User: I have a nanobody designed against a bacterial thioredoxin family protein. How does it sit?

Target: MNLGEKIIDFNLFGVDDSYFSVDSINNEKKIVVFFTCNHCPYVHAYEERIMNLQNEYAESVQFIGINSNDDKKYPEDSFEKMKERSNIRGYNFPYLHDSDQKIAKLYDASHTPHFFVFSKKILIYKGKFDDNWSNKSKVVKTYLEDSIKNTSFNPQDTFPVGCTIKWR

Starting binder: QVQLQESGGGLVQAGGSLRLSCAASGYALSGLRMAWYRQAPGKEREFVAAISIRGSIFYADSVKGRFTISRDNAKNTVYLQMNSLKPEDTAVYYCAAYNFSSERWHGYWGQGTQVTVSS

Predicted starting complex, target first:
């Protein structure tokens, strides 16, 4: 998926035992779709930072987590383990299961976490959260936050930092 | 906006019971995932129990068999029945609510209620 392209719609089953559809989100909200998983240390390092941004920007931004990992070879990514992780960490965003990996392929996602930010349903940013996964206090470039808070954000991308998505 | 108010905390002897309540206002509880978390002095906040919008229930291993989460949609209230209390259950208990609707997603927290279990 390239900058300037329209969001690809999805309707996926989530940890709250219901389907979540991206196409029903108010066009005035920014949408952050991110590919994630239950056990990647990069995901674990970013979880609190993601939840803090969702809380801070709750009225203007919607984060949506998608787990696309193969859960047969990696049973720690099962839907039941997704529910467990969401409960233990207190996820404040939808956490959805892309069990056939179709959404990850359509987005051309490669890593966990891998972020895709949409303004008025148009892709304005893709890549990593910030410039330092392992040490929050050394962050200088706040790529994701800049894309959601700035009304005149120039579209750009970065290379994601994370584990590779576990394909079938 | 969802507002959450916890009640029912207090001082209890080990082996005793308490029932915590979390009254929600501003949104129907039946459309929310509800959870209890706790934080002891000098420790990180930890998960206790959750009930999904469809009624699926989850417990932390440390409380399984002793604590019961339930909700009463007519009173817009979620409960935590705490039995066989131990000194290590001493903490501030927080109610949390999550609205998972596709139009609006928010996490909400109460202000907490103190539970103290004496030996």
């Amino acid at each position: 998926m390239n900058l300037g392209e329209k969001i690809i719609d999805f309707n996926l089953f989530g940890v709250d035992d219901s389907y979540f559809s991206v196409d029903s989100i108010n066009n005035e909200k920014k949408i952050v779709v991110f590919f994630t998983c239950n056990h990647c240390p990069y995901v674990h390092a970013y979880e609190e930072r993601i939840m803090n941004l969702q809380n801070e920007y709750a009225e203007s931004v919607q984060f949506i987590g998608i787990n696309s990992n193969d859960d047969k070879k990696y049973p720690e990514d099962s839907f039941e383990k997704m529910k467990e992780r969401s409960n233990i960490r207190g996820y404040n965003f939808p956490y959805l299961h892309d069990s056939d990996q179709k959404i990850a392929k359509l987005y051309d996602a490669s890593h966990t976490p891998h972020f895709f930010v949409f303004s008025k349903k148009i892709l304005i940013y893709k890549g990593k959260f910030d410039d330092n996964w392992s040490n929050k206090s050394k962050v200088v470039k706040t790529y994701l936050e800049d894309s959601i808070k700035n009304t005149s954000f120039n579209p750009q991308d970065t290379f994601p930092v994370g584990c590779t998505i576990k394909w079938r | 906006q969802v507002q959450l108010q916890e009640s029912g905390g207090g001082l209890v002897q080990a082996g005793g019971s308490l029932r915590l309540s979390c009254a929600a206002s501003g949104y129907a509880l039946s459309g929310l995932r509800m959870a209890w978390y706790r934080q002891a002095p000098g420790k990180e906040r930890e998960f206790v129990a959750a009930i999904s919008i469809r009624g699926s229930i989850f417990y932390a291993d440390s409380v399984k068999g002793r604590f019961t989460i339930s909700r009463d949609n007519a009173k817009n209230t979620v409960y935590l029945q705490m039995n066989s209390l131990k000194p290590e259950d001493t903490a501030v208990y927080y109610c949390a609510a999550y609205n998972f609707s596709s139009e609006r997603w928010h996490g909400y927290w109460g202000q907490g209620t103190q539970v103290t279990v004496s030996s």

Expert: Every structure and binding effect here is a model's prediction, with no assay behind it. Numbering is sequential along each chain. The binder's Arg33, Tyr37, Phe47 and Phe58 surround target Asn87, on a helix. CDR2 reaches target Asp17, while CDR3 covers the loop from Gly90 to Pro94 and the region around Ala58.

User: Does R54S undermine what the starting design already does well?

Expert: No, it is predicted to keep pace. In CDR2, Arg54 rests against target Asp17 and hydrogen-bonds to its backbone. Serine also touches and bonds to Asp17, and binder Ser52 adds a bond there, perhaps compensating. The starting design remains the current lead.

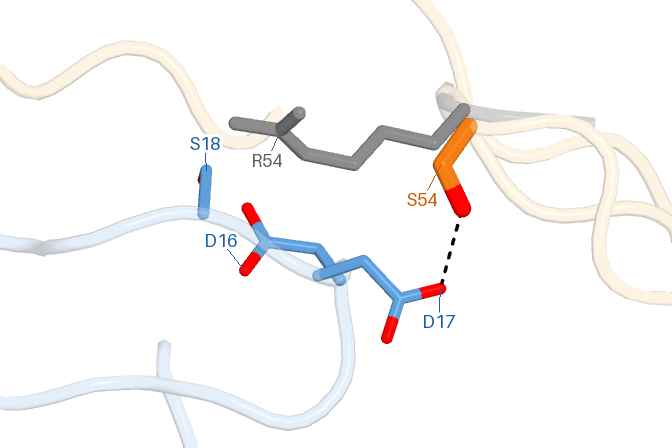
R54S beside target Asp17, with the old side chain gray, the new one orange and target residues blue. Dashes in these pictures mark polar contacts in a single prediction; a bond that most other predictions lack is treated as absent in the text.

User: Is the interaction likely to be reinforced by G107S?

Expert: Yes, greatly reinforced in the prediction. Gly107 in CDR3 only grazes target Asn55 and Asn92. Serine hydrogen-bonds to Asn55 through both backbone and side chain, probably anchoring the loop, and binder Arg104 settles against target Ala58 and Glu59. This mutant becomes the current lead.

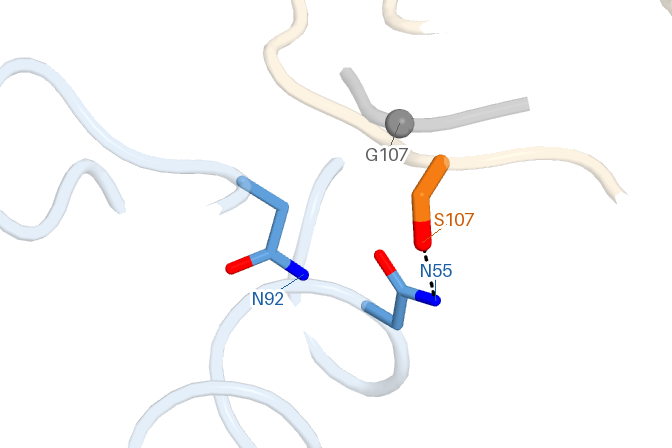
G107S with target Asn55 and Asn92.

User: Tighter or looser binding after H106T?

Expert: Looser, as modelled. His106 in CDR3 lies against target Asn55 and Ala58, whereas the shorter threonine only brushes them and Asn92. Binder Arg104 also leaves Ala58.

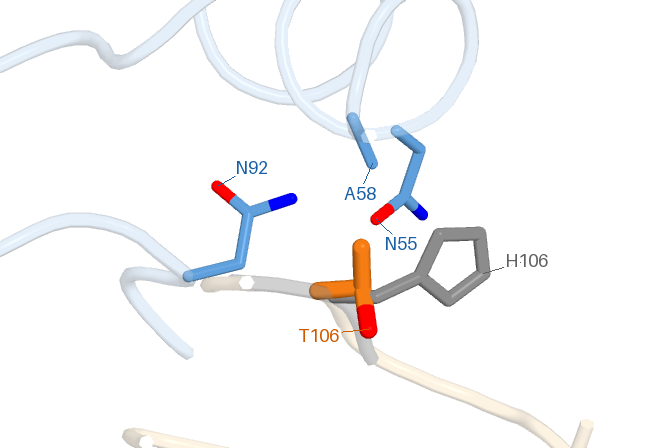
H106T with target Asn55, Ala58 and Asn92.

User: Does H106N help or hurt?

Expert: It is predicted to hurt. Asparagine trades the ring's packing for a hydrogen bond to target Asn55. That apparently cannot offset the wider losses: binder Tyr98 leaves target Asn92, and binder Arg104 stops packing against Ala58 and Glu59.

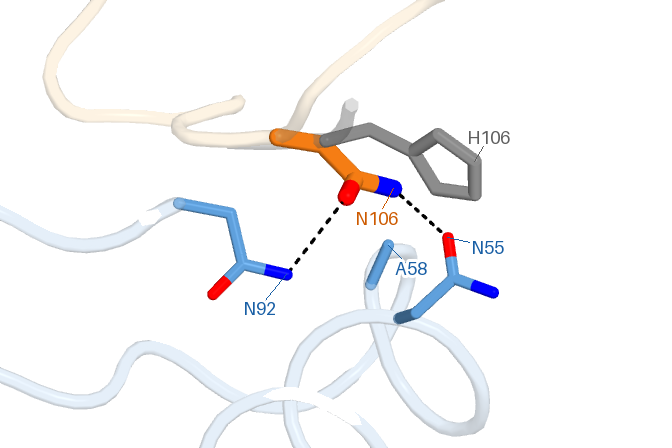
H106N near target Asn55, Ala58 and Asn92.

User: Does W105R make this a better or a worse binder?

Expert: A worse binder, by prediction. Trp105 in CDR3 covers target Phe20, Gln62, Phe93 and Pro94, while arginine merely skims Ala58. Binder Phe100 picks up Phe93, but Arg104 and His106 lose contacts. A charged side chain probably suits this largely hydrophobic patch poorly.

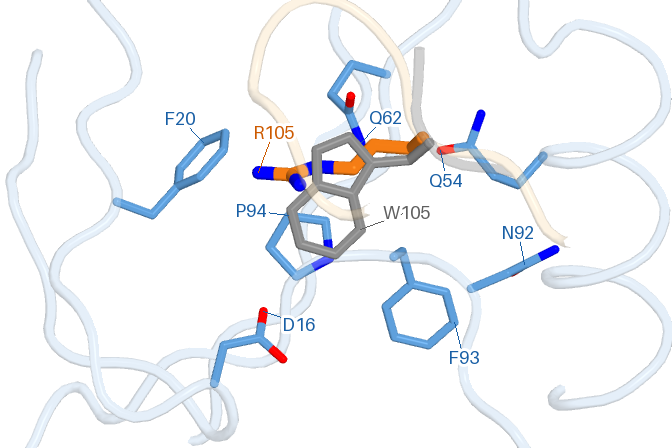
W105R with target Phe20, Gln62, Phe93 and Pro94.

User: I'm deciding whether to order Y98D. Does it bind better or worse than the current lead?

Expert: Far worse; predicted binding drops sharply. Tyr98 in CDR3 lies along target Gly90, Tyr91 and Asn92. The mutant has no reliable docking, so blaming the loss of that broad ring is an inference.

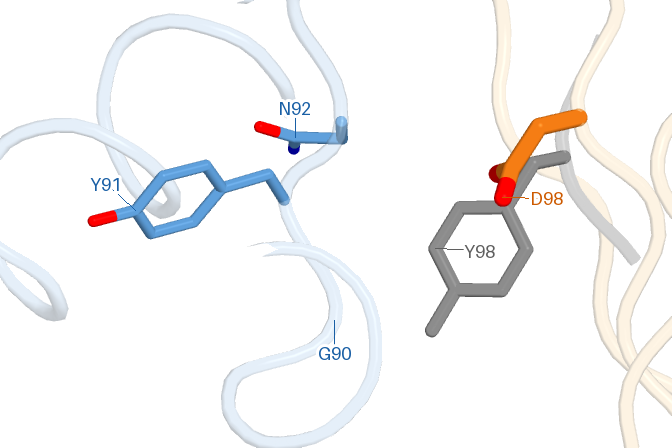
Y98D with target Gly90, Tyr91 and Asn92.

User: Does R33S undermine what the current lead does well?

Expert: Yes, severely, the model suggests. Arg33 in CDR1 leans on target Asn87 and hydrogen-bonds to it. Serine may be too short to reach, though the mutant cannot be placed with confidence.

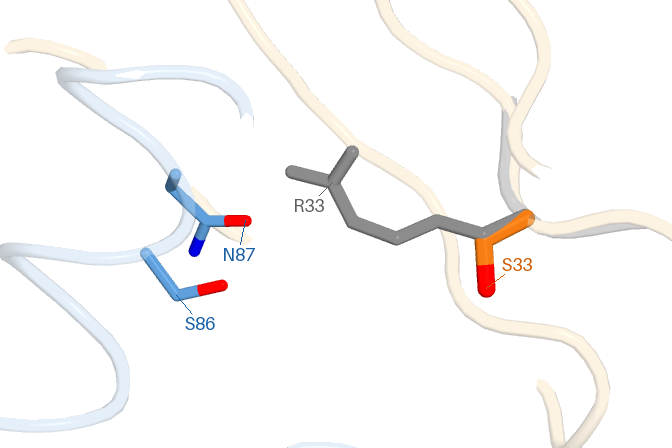
R33S laid onto the earlier design's pose, with target Ser86 and Asn87.

User: Is R33N likely to reinforce the interaction?

Expert: No, it is expected to undermine it badly. Again, no dependable pose emerges. Asparagine can donate hydrogen bonds, but lacks arginine's charge and perhaps the reach to target Asn87.

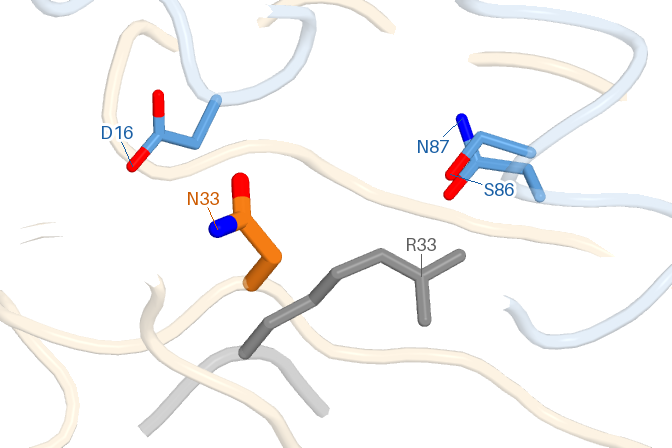
R33N with target Asp16, Ser86 and Asn87.

User: Tighter or looser after E103I?

Expert: Looser, in the prediction. Glu103 in CDR3 hydrogen-bonds through its backbone to target Lys29. Isoleucine loses that bond and scarcely reaches target Gln62, while binder Arg104 stops packing against Glu59.

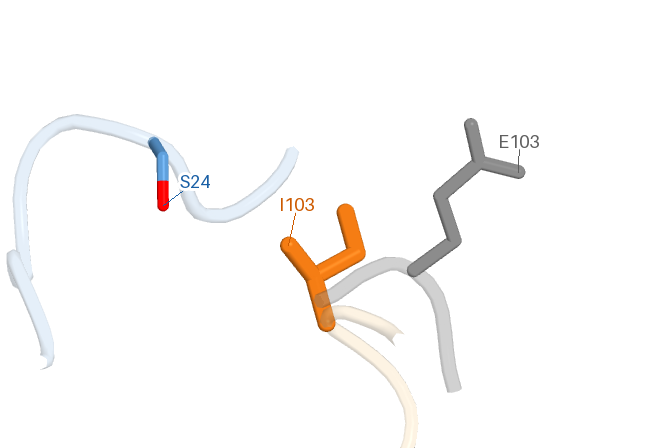
E103I near target Ser24, with the old binder laid onto the new pose.

User: Does S107K help or hurt?

Expert: It hurts predicted binding greatly. Ser107 holds target Asn55 with paired hydrogen bonds, and a long lysine may not fit there. The mutant's placement is too uncertain to confirm that.

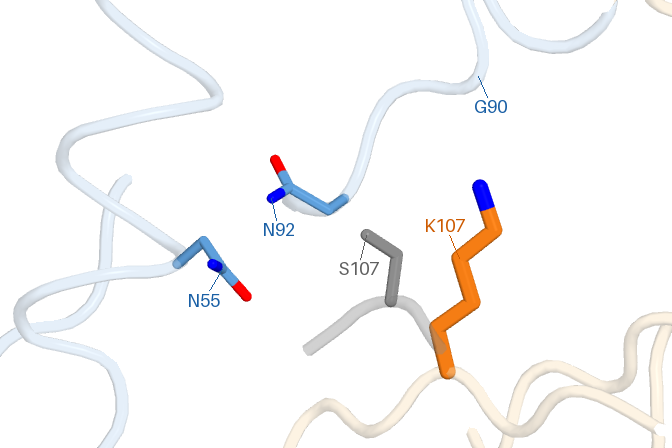
S107K with target Asn55, Gly90 and Asn92.

User: Would E103Y give a better or a worse binder?

Expert: A worse one, as computed. Tyrosine keeps the backbone bond to target Lys29 and adds contact with Ile25. However, binder Arg104 loses its packing and Ser107 its backbone bond to target Asn55, suggesting the loop shifts.

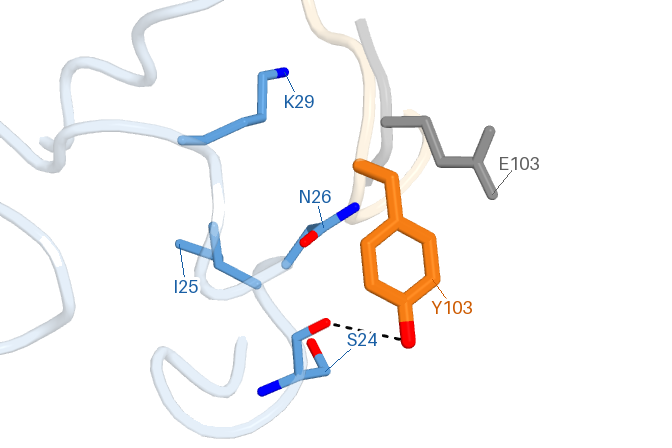
E103Y with target Ile25 and Lys29.

User: I'm considering ordering E103D. Better or worse than the current lead?

Expert: Neither; predicted binding is about the same. Aspartate preserves the backbone bond to target Lys29. Both acids outperform isoleucine and tyrosine, so negative charge near that lysine may matter. The current lead keeps Glu103.

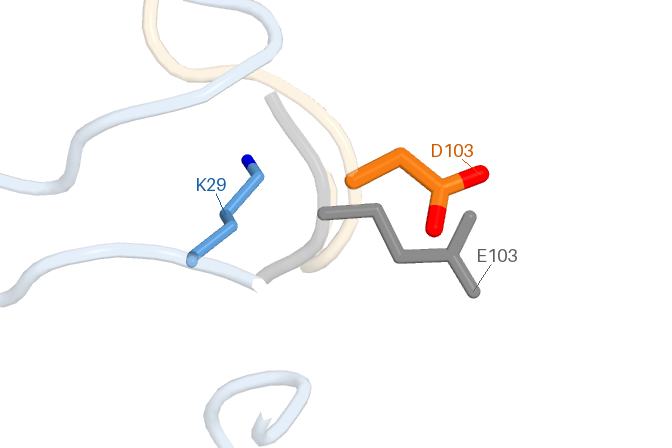
E103D with target Lys29.

User: Does W105Y undermine the current lead's strengths?

Expert: Yes, it is predicted to. Tyrosine retains target Phe20 and Pro94 but loses Gln62 and Phe93, and binder His106 and Ser107 each give up a contact with target Asn55. A single ring seems too small for this patch.

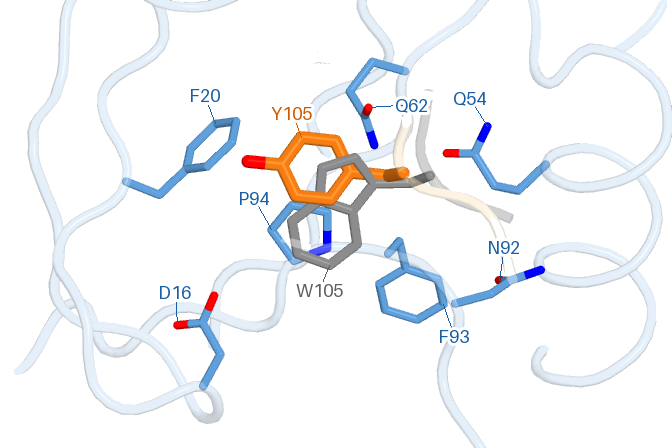
W105Y with target Phe20, Gln62, Phe93 and Pro94.

User: Is the interaction likely to be reinforced by R33K?

Expert: Yes, the predicted gain is large. Lysine keeps the hydrogen bond to target Asn87 without arginine's packing. A long, positive side chain appears useful here, though the contacts don't explain lysine's advantage. The current lead now carries R33K+G107S.

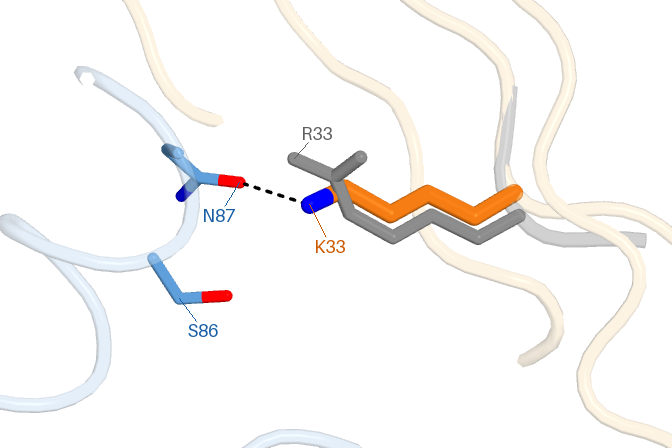
R33K with target Ser86 and Asn87.

User: Tighter or looser binding after F100W?

Expert: Much looser, as modelled. Phe100 in CDR3 lightly touches target Asp16, Tyr91 and Asn92. Tryptophan presses against Val15 and Asp16, but binder His106 and Ser107 each lose a hydrogen bond to target Asn55. The added bulk may displace the loop.

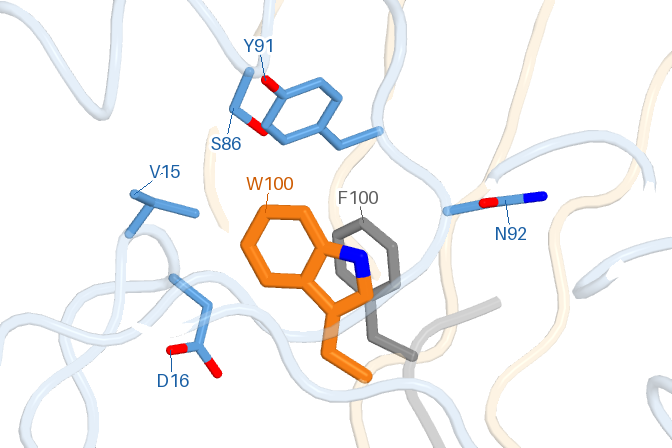
F100W with target Val15, Asp16, Tyr91 and Asn92.

User: Does H106A help or hurt?

Expert: It helps, according to the prediction. Histidine here bonds to the backbone of target Asn55 and rests against Asn55 and Ala58; alanine only grazes those and Asn92. The contacts don't explain the gain, since threonine touches just as lightly and fares worse, albeit without R33K. The current lead becomes R33K+H106A+G107S.

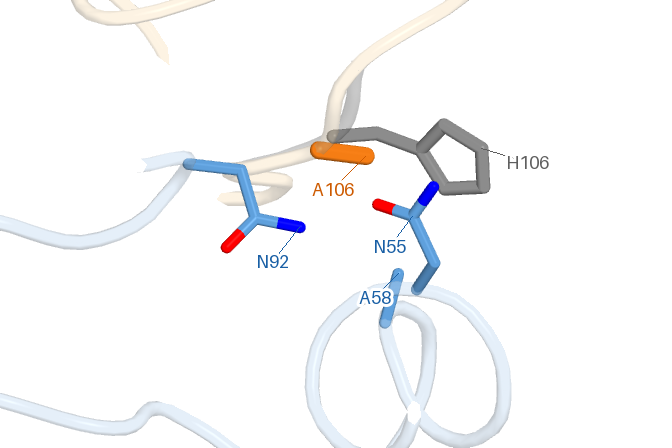
H106A with target Asn55, Ala58 and Asn92.

User: Does S107Y turn this into a better or a worse binder?

Expert: A far worse binder, by prediction. Tyrosine abandons the bonds to target Asn55 and lies against Gly90 and Asn92. Binder Arg54 and Ser56 gain contacts with target Asp17, but Arg104 loses its salt bridge and packing with target Glu59. The ring probably tips the binder.

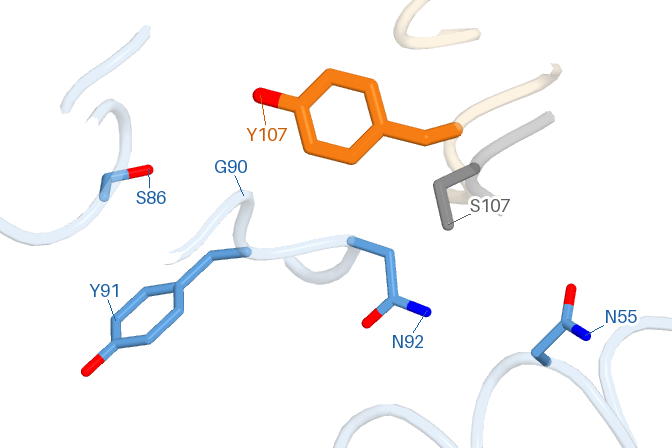
S107Y with target Asn55, Gly90 and Asn92.

User: If I order S107T, should it bind better or worse than the current lead?

Expert: Far worse; computed binding falls steeply. Despite its hydroxyl, threonine loses the bonds to target Asn55 and just brushes Asn92. Binder Tyr98 and Arg104 lose packing, although Arg54 gains some on target Asp17. Even an extra methyl may crowd this position.

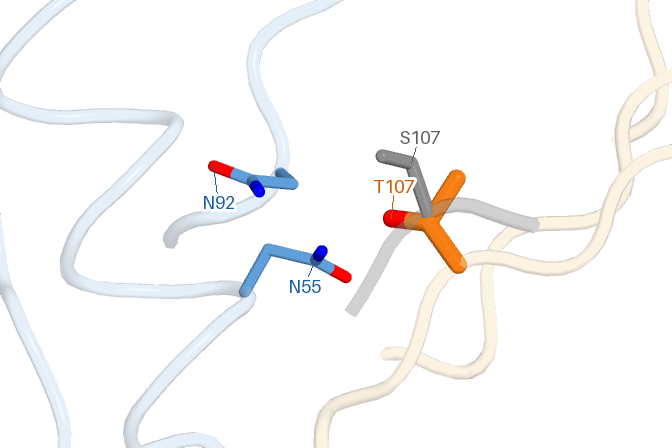
S107T with target Asn55 and Asn92.

User: Which design comes out best, and what does this target want?

Expert: R33K+H106A+G107S, which is predicted to bind far better than the start, with a confidently modelled interface.

Its sequence: QVQLQESGGGLVQAGGSLRLSCAASGYALSGLKMAWYRQAPGKEREFVAAISIRGSIFYADSVKGRFTISRDNAKNTVYLQMNSLKPEDTAVYYCAAYNFSSERWASYWGQGTQVTVSS

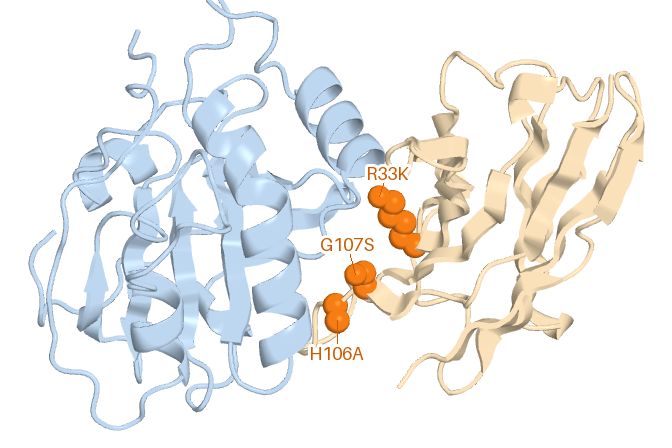
The whole final complex, with the target pale blue, the binder pale orange and side chains that differ from the start as orange spheres.

The predictions favor a long, positive side chain at binder position 33, preferably lysine, bonding to target Asn87 alongside binder Tyr37, Phe47 and Phe58. In CDR3, they favor serine at 107 for target Asn55, tryptophan at 105 for the hydrophobic patch, and tyrosine at 98 along the Gly90 loop. An acid suits 103, and alanine suits 106, at least alongside Lys33. Binder Arg104 forms a salt bridge with target Glu59, though no mutant tests it directly.

They disfavor short polar residues at 33, aspartate at 98, tryptophan at 100, hydrophobic residues at 103, arginine or tyrosine at 105, threonine or asparagine at 106, and glycine or bulkier replacements for serine at 107. Extra packing from a larger ring is predicted to be a poor trade when it costs Ser107 its hold on target Asn55.